The target is a beta-lactamase-inhibitor-like PepSY-like domain-containing protein from Arachidicoccus.

Target sequence: MKTMMGASFVTLIASAFFTVASAQNTAPQKVKDAFAKDHTGIMHPKWELEDGNFEGNWKVNGTDHSALYSPAGKFIMSEADIAVSKLPKSAIDYMAKSAKKKVKEASKNVDADGIVTYEADVKNMAYVFDANGKFIKTVKGD

Starting minibinder: QLLFSFNSDDYTPAEKRHLQAQQAQFLQQHPNFLQLMEQGGPEAEKEERRFRRRMRRVLELFRQRQ

Co-folded model of the target and the binder:
Amino acid sequence: MKTMMGASFVTLIASAFFTVASAQNTAPQKVKDAFAKDHTGIMHPKWELEDGNFEGNWKVNGTDHSALYSPAGKFIMSEADIAVSKLPKSAIDYMAKSAKKKVKEASKNVDADGIVTYEADVKNMAYVFDANGKFIKTVKGD
Amino acid sequence: QLLFSFNSDDYTPAEKRHLQAQQAQFLQQHPNFLQLMEQGGPEAEKEERRFRRRMRRVLELFRQRQ
């Protein structure tokens, strides 16, 4: 079995923390208002709490999108899943020729300063590229 | 297997505690996650990558606050 369902999973769940009110599918009005302004036409994102911030999740033509906001409605970052073929050409070439790894998923990310990056995901790590497809760094998932 | 234990030497004790708390919050919000990981398959792989992306982001923001 490849999936590990160890005792530590069960122990952590059984001893689950008391959290302040769950943010499942809800967010402060300031967050909802900021999202609506940024994403005209997206009526009902699904909201999640993430480390005191709110992540709205939605689909566009079957692809996953997300955006993260502070409780005050300040935009933090957004992410859109993209087809691997939509990565910049130089990023595709880097993955094939330099990294020599098959990309499983890709995403386009925009931060609060408007900086665009692309991620090419492999098993346990991601390769990050700038807006022009120049390699920046790897980030480990573990 | 994921990052649930956070026993790597790459993390400080404070970072491990923070990541463990955020892992618990994610699991509370995704009650079927563990069942999905046991089943495996493309959807399980996608959700595992979503979890890893969140933990990376949480760690980066935590470090910025230190």

Every structure and binding outcome here is a computed prediction, not a measurement.

## Round 1

Q: What comes of M to L at position 37, K to I at 46 and R to M at 54? In the binder's third helix, K46 forms salt bridges with target D64 and D81, and R54 with target E48, E50 and E55. M37, in the second helix, has no stable contact.

A: The variant underperforms the starting design in silico. M54 still rests against target E50, but neither it nor I46 can form salt bridges, which probably explains the decline.

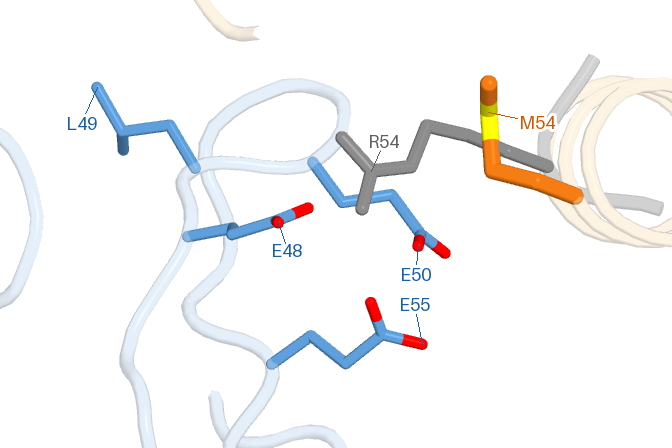
R to M at position 54 near target E48, E50 and E55, with the old side chain gray, the new one orange and the target blue. These views use one predicted model apiece and draw its polar contacts as dashes; some don't hold up in repeat predictions, and the text doesn't count them.

## Round 2

Q: How about E to D at position 45, R to Q at 50 and R to E at 53? Binder E45 pairs with target K104, R50 with target E48 and N57, and R53 with target E79, D81, E105 and D121.

A: In silico, it underperforms badly, and no reliable binding arrangement emerges. Putting a negative charge amid acidic residues at position 53 is the likeliest cause.

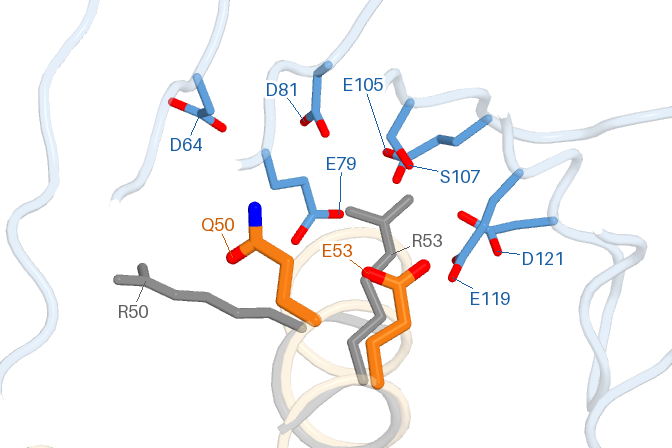
R to E at position 53 and R to Q at 50, overlaid on the earlier pose near target D64, E79, D81 and D121.

## Round 3

Q: What follows from R to V at position 50 and R to S at 57? Binder R50 engages target E48 and N57, while R57 bridges target E50 and E55 and lies against M77.

A: The pair underperforms by a wide margin in silico. V50 loses touch, S57 only hydrogen-bonds to target E50, and the binder shifts, loosening its first helix from target L49. Short, neutral side chains seem poor substitutes for arginine's reach and charge.

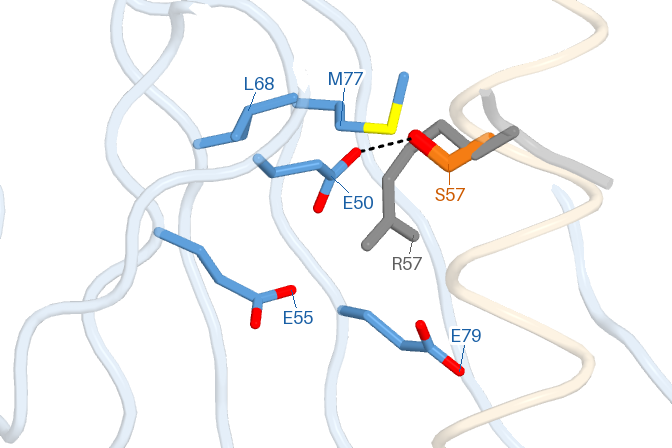
R to S at position 57 beside target E50, E55 and M77.

## Round 4

Q: What about A to V at position 24 and R to K at both 49 and 65? Binder A24 touches target F17, while R49 and R65 pair with target E105 and D51, respectively.

A: This ties with the incumbent, the best design so far, in silico. V24 and K65 disengage, but K49 finds a salt bridge with target D81. Keeping the positive charge may suffice at 49.

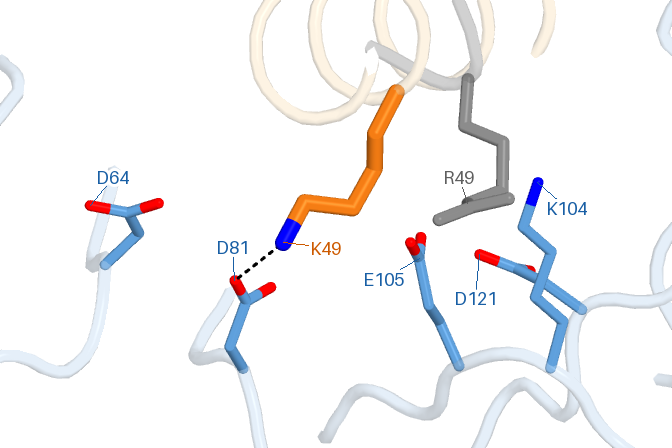
R to K at position 49 among target D81, E105 and D121.

## Round 5

Q: Where do F to Y at position 4, Q to I at 22 and R to L at 52 lead? Binder F4, in the opening loop, has no regular partner. Q22 hydrogen-bonds to target D51's backbone, and R52 pairs with target D142.

A: In silico, the design holds level. In a shifted pose, Y4, I22 and L52 touch target D142, D51 and G141, respectively. The new packing may offset the lost polar bonds.

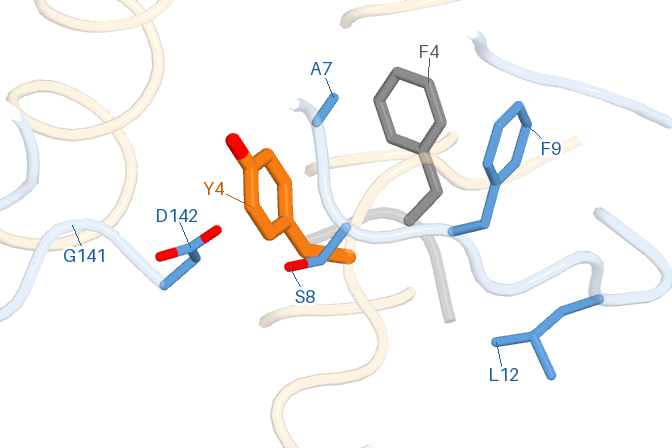
F to Y at position 4 near target G141 and D142.

## Round 6

Q: What is the effect of Q to R at position 23, L to P at 34 and M to L at 37? These residues sit in the binder's first two helices, without lasting target contacts.

A: The variant roughly matches the incumbent in silico. The new residues also stay off the interface, perhaps why even a helix-disrupting proline is tolerated.

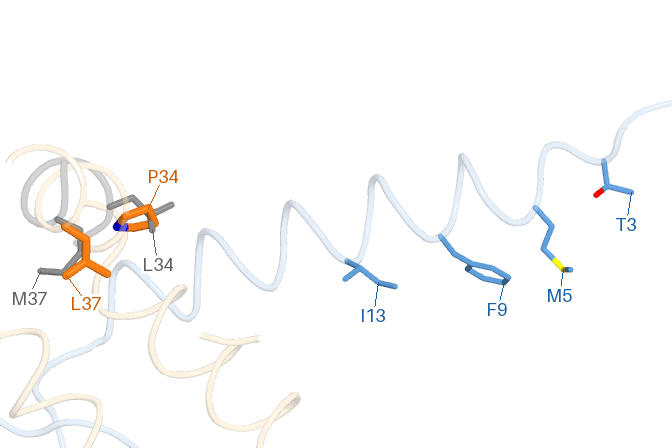
L to P at position 34 and M to L at 37, with target M5, F9 and I13.

## Round 7

Q: How do F to Y at position 4, Y to F at 11 and Q to E at 25 fare? Binder F4 is unengaged, and Y11 hydrogen-bonds to target D142's backbone. Q25, in the first helix, touches target L49 and hydrogen-bonds to D51's backbone.

A: Together they outperform the incumbent in silico, and all three carry forward. E25 keeps the old contacts, while Y4 and F11 make no persistent ones. Elsewhere, binder R49 gains bonds to target A106 and D121, and R53 to target S107. The benefit may be indirect, and no single replacement can claim it.

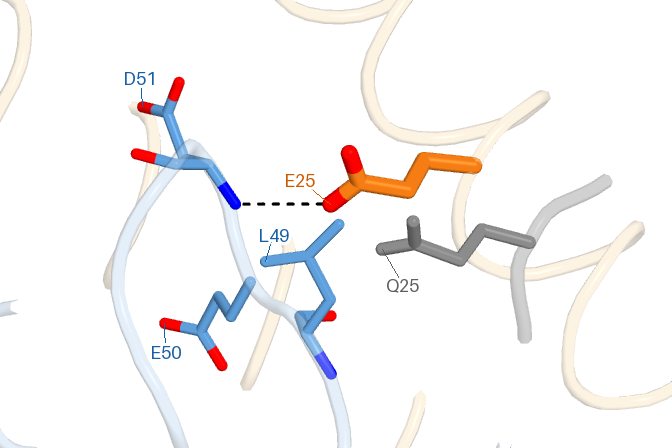
Q to E at position 25 beside target L49, E50 and D51.

## Round 8

Q: What happens with V to L at position 58 and E to Q at 60? In the third helix, binder V58 rests on target E50, and E60 forms a salt bridge with target K137.

A: The result underperforms the new incumbent in silico. L58 stays on target E50, Q60 only grazes target K137 and V139, and binder H18 loses its bond to target D51. Leucine's extra bulk may disturb the fit, though its effect isn't isolated.

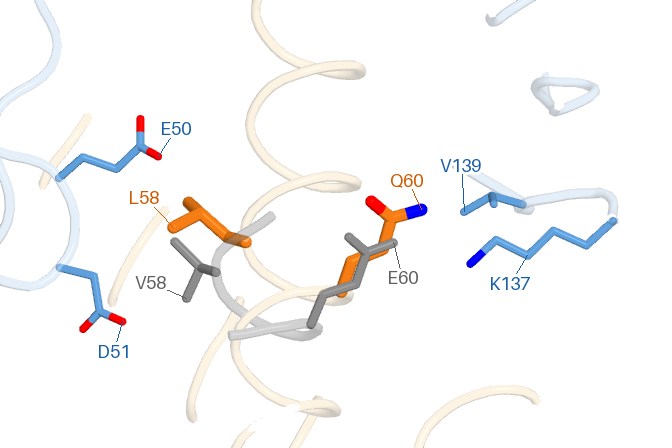
V to L at position 58 and E to Q at 60, near target E50 and K137.

## Round 9

Q: And K to H at position 46, R to A at 53 and R to I at 65? Binder K46 pairs with target D64, close to the like-charged K59. R53 now bridges target E79, D81, E119 and D121, and R65 pairs with target D51.

A: This set severely underperforms in silico, with no trustworthy placement on the target. It strips positive charge from an acid-facing helix, and losing the well-connected R53 probably costs most.

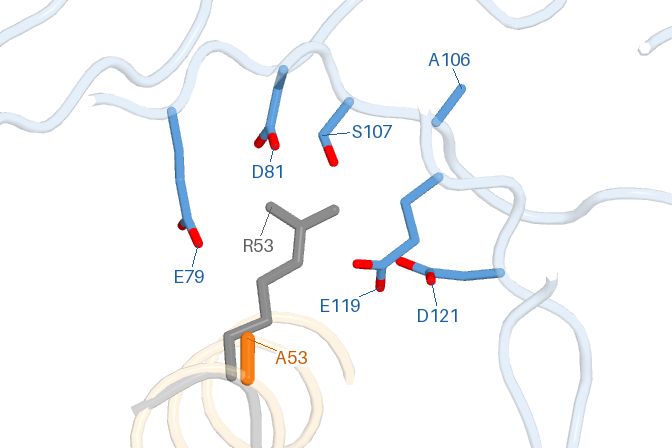
R to A at position 53, overlaid on the earlier pose by target E79, D81, E119 and D121.

## Round 10

Q: What results from L to D at position 2, E to G at 48 and R to Y at 57? The binder's L2 and E48 have no regular target partners, while R57 bridges target E50, E55 and E79.

A: It underperforms heavily in silico, leaving the binding mode uncertain. Tyrosine cannot balance those acids, and glycine may also destabilize the third helix.

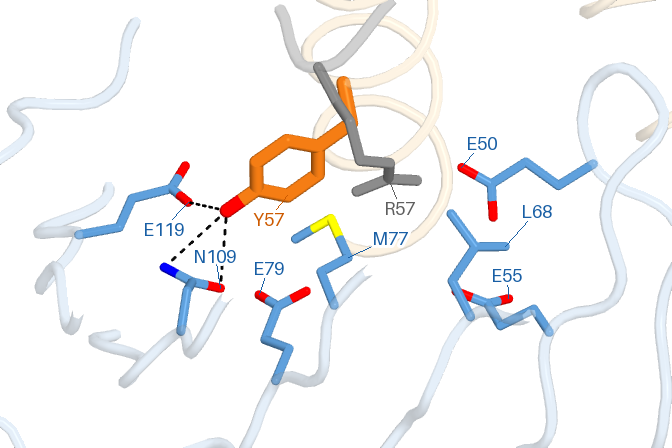
R to Y at position 57 near target E50, E55, M77 and E79.

## Round 11

Q: How does the binder take Q to I at position 22, K to Y at 46 and R to L at 52? Its Q22 hydrogen-bonds to target D51, K46 pairs with target D64, and R52 contacts target G141.

A: In silico, the variant drastically underperforms and finds no convincing docked position. I22 and L52 are tolerated in round 5, albeit on the earlier design, so suspicion falls on the bulky, uncharged Y46.

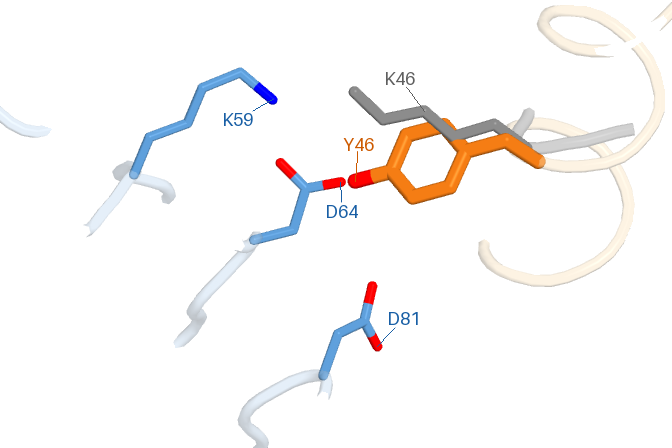
K to Y at position 46, overlaid on the earlier pose near target K59, D64 and D81.

## Round 12

Q: What do H to Q at position 18 and E to Q at 25 do? Both binder residues hydrogen-bond to target D51, and E25 also touches target L49.

A: They underperform the incumbent in silico. Both glutamines preserve those contacts, but the pose moves and binder R54 loses its bond to target L49's backbone. This hints that E25 helps, although the local contacts don't explain why and position 18 changes too.

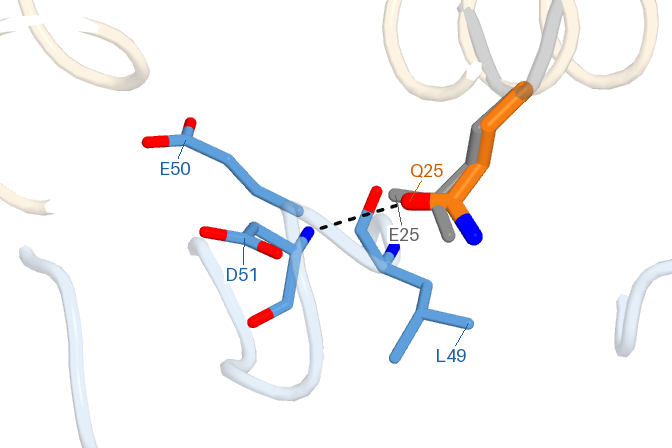
E to Q at position 25 by target L49 and D51, with the old binder overlaid on the new pose.

## Round 13

Q: What about L to I at position 2 and R to Y at 52? Binder L2 has no settled contact, and R52 hydrogen-bonds to target G141's backbone.

A: The variant keeps pace in silico. I2 remains unengaged, and in a shifted pose Y52 lies against target G141 and D142. Packing appears an adequate substitute at the target's chain end.

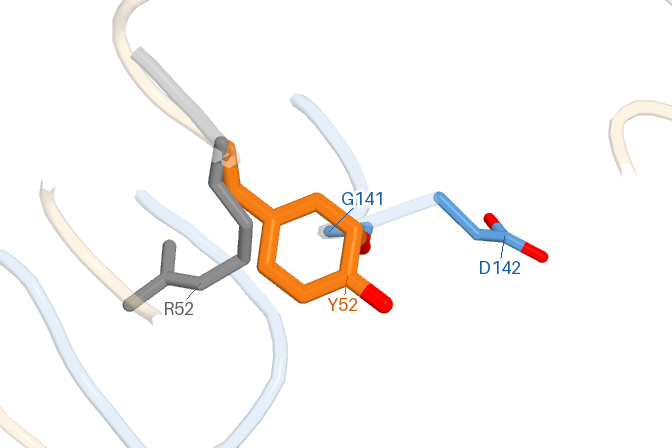
R to Y at position 52 beside target G141 and D142.

## Round 14

Q: What comes of H to F at position 18, E to L at 47 and R to K at 52? Binder H18 hydrogen-bonds to target D51, R52 meets target G141, and E47 has no fixed partner.

A: Little changes in silico. F18 leans on target D51, K52 just brushes target G141, and L47 stays uninvolved. The hydrogen bonds from positions 18 and 52 look dispensable.

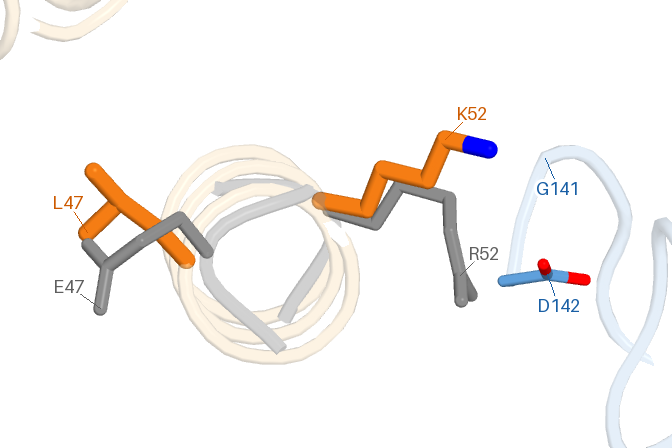
R to K at position 52 and E to L at 47, with target G141 and D142.

## Round 15

Q: How do Q to M at position 28 and R to T at 53 play out? Binder Q28 lacks a steady partner, whereas R53 reaches target E79, D81, E119, D121 and S107.

A: The design underperforms sharply in silico. M28 adds no contact, T53 scarcely reaches target E79, and first-helix bonds to target D51 drop away. With position 28 unengaged either way, this points strongly to the loss of R53.

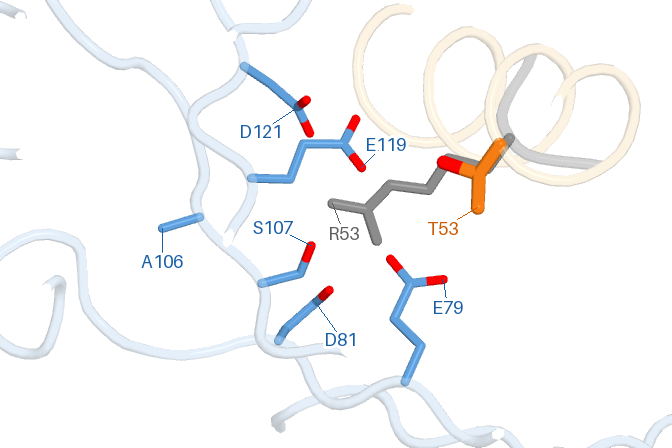
R to T at position 53 among target E79, D81, E119 and D121.

## Round 16

Q: What follows R to T at position 52 and R to Q at 57? Binder R52 touches target G141, while R57 bridges target E50, E55 and E79.

A: The pair underperforms greatly in silico, yielding no dependable complex. Position 52 accepts varied side chains in other rounds, so the missing charge at 57 is the likelier cause.

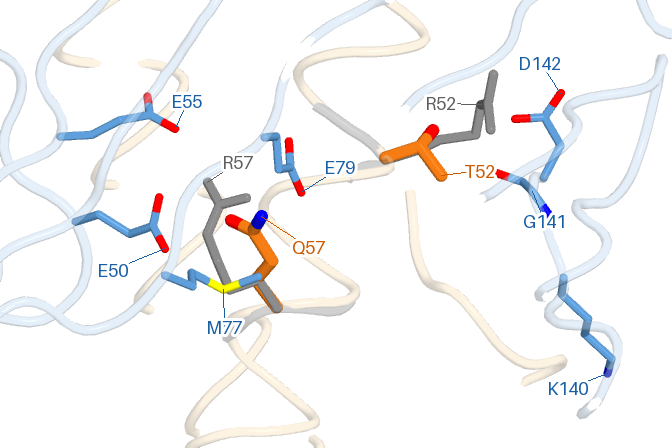
R to Q at position 57 and R to T at 52, overlaid on the earlier pose near target E50, E55, E79 and G141.

## Round 17

Q: And R to N at position 53 with R to W at 65? Binder R53 sits among target E79, D81, E119 and D121, and R65 pairs with target D51.

A: In silico, this underperforms by a long way, and its placement is unresolved. Asparagine is polar but probably too short and neutral for that acidic cluster. Tryptophan may add to the cost.

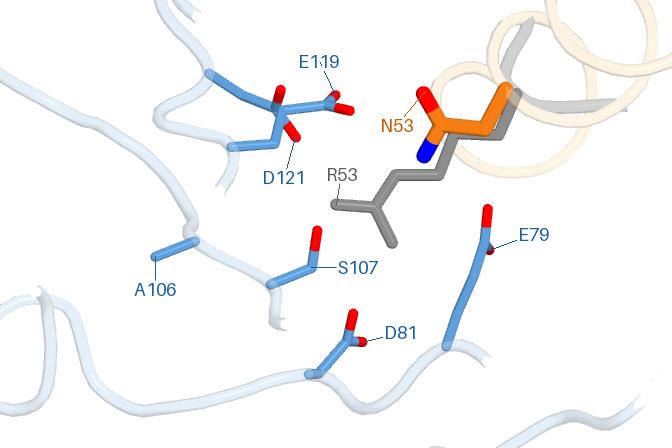
R to N at position 53, overlaid on the earlier pose among target E79, D81, E119 and D121.

## Round 18

Q: What happens with L to R at position 2, H to A at 30 and R to Y at 54? Binder L2 is unengaged, and H30, in a loop, hydrogen-bonds to target E48. R54 bridges target E48, E50 and E55.

A: The variant underperforms steeply in silico, with no clear way of docking. Removing both H30 and R54 plausibly leaves target E48 and its acidic neighbors poorly matched.

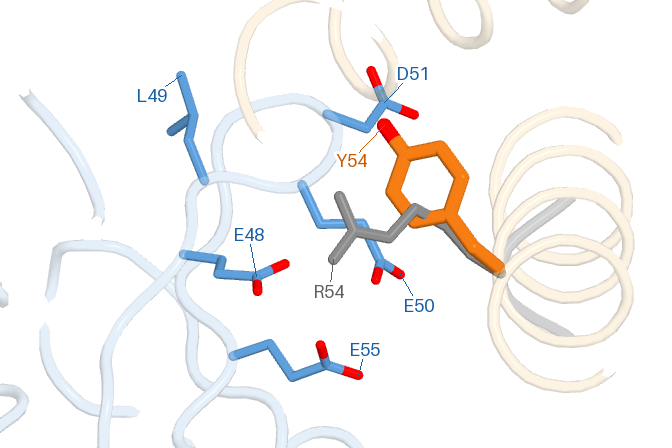
R to Y at position 54, overlaid on the earlier pose near target E48, E50 and E55.

## Round 19

Q: Where do R to H at position 50 and E to Q at 60 lead? Binder R50 forms a salt bridge with target E48, and E60 with target K137.

A: The combination outperforms the incumbent in silico, and both replacements are kept. H50 hydrogen-bonds to and rests on target E55, while Q60 skims target M77. The pose shifts, pairing binder R49 with target D64, and R52 with target E105 and D121, though some earlier bonds break. This rearrangement may explain the gain. Q60 also appears in round 8's decline, which suggests H50 matters without proving it.

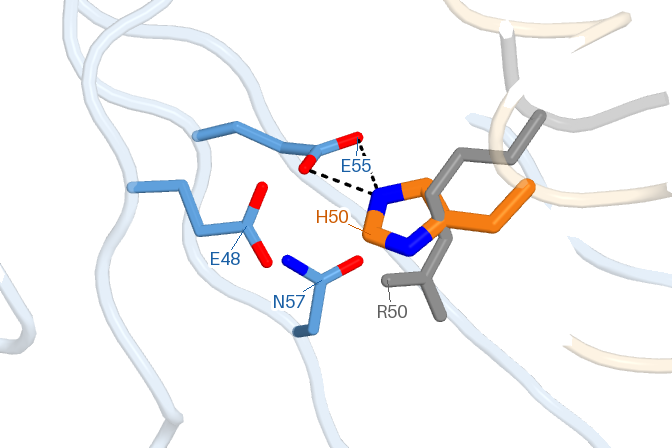
R to H at position 50 near target E48, E55 and N57.

## What this target wants

The best design overall comes from round 19 and outperforms the start in silico. It carries F to Y at position 4, Y to F at 11, Q to E at 25, R to H at 50 and E to Q at 60.

Final sequence: QLLYSFNSDDFTPAEKRHLQAQQAEFLQQHPNFLQLMEQGGPEAEKEERHFRRRMRRVLQLFRQRQ

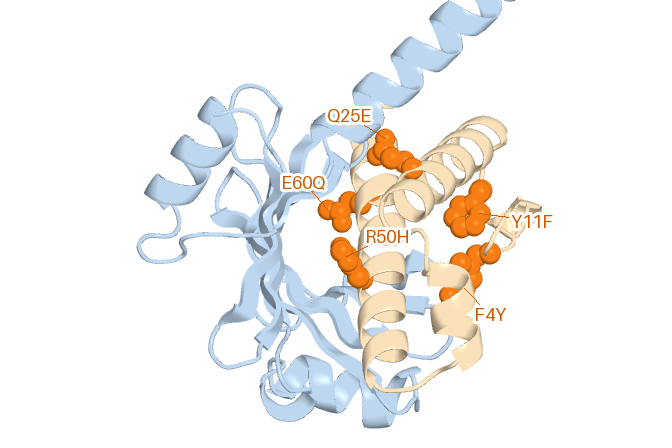
The final complex, with the target pale blue, the binder pale orange and side chains that differ from the start as orange spheres.

The predictions favor a helix that lays long, positive side chains across the target's acidic strands. Binder R53, facing target E79 and D81, and R57, facing target E50, E55 and E79, have the strongest support. Binder R54, facing target E48, E50 and E55, is close behind. Every variant replacing one of these underperforms in silico, although always with other changes alongside.

Around that core, the models favor a positive residue at binder position 49, histidine at 50 paired with glutamine at 60, and valine at 58. They also favor retaining K46, though its final contacts don't show why. Binder E25 and Q29 hold the first helix against target L49, while positions 18 and 52 appear more forgiving.

The main thing to avoid, by these predictions, is a short, neutral or acidic residue in place of a core arginine. Aromatic bulk at 54 or 57 looks no better.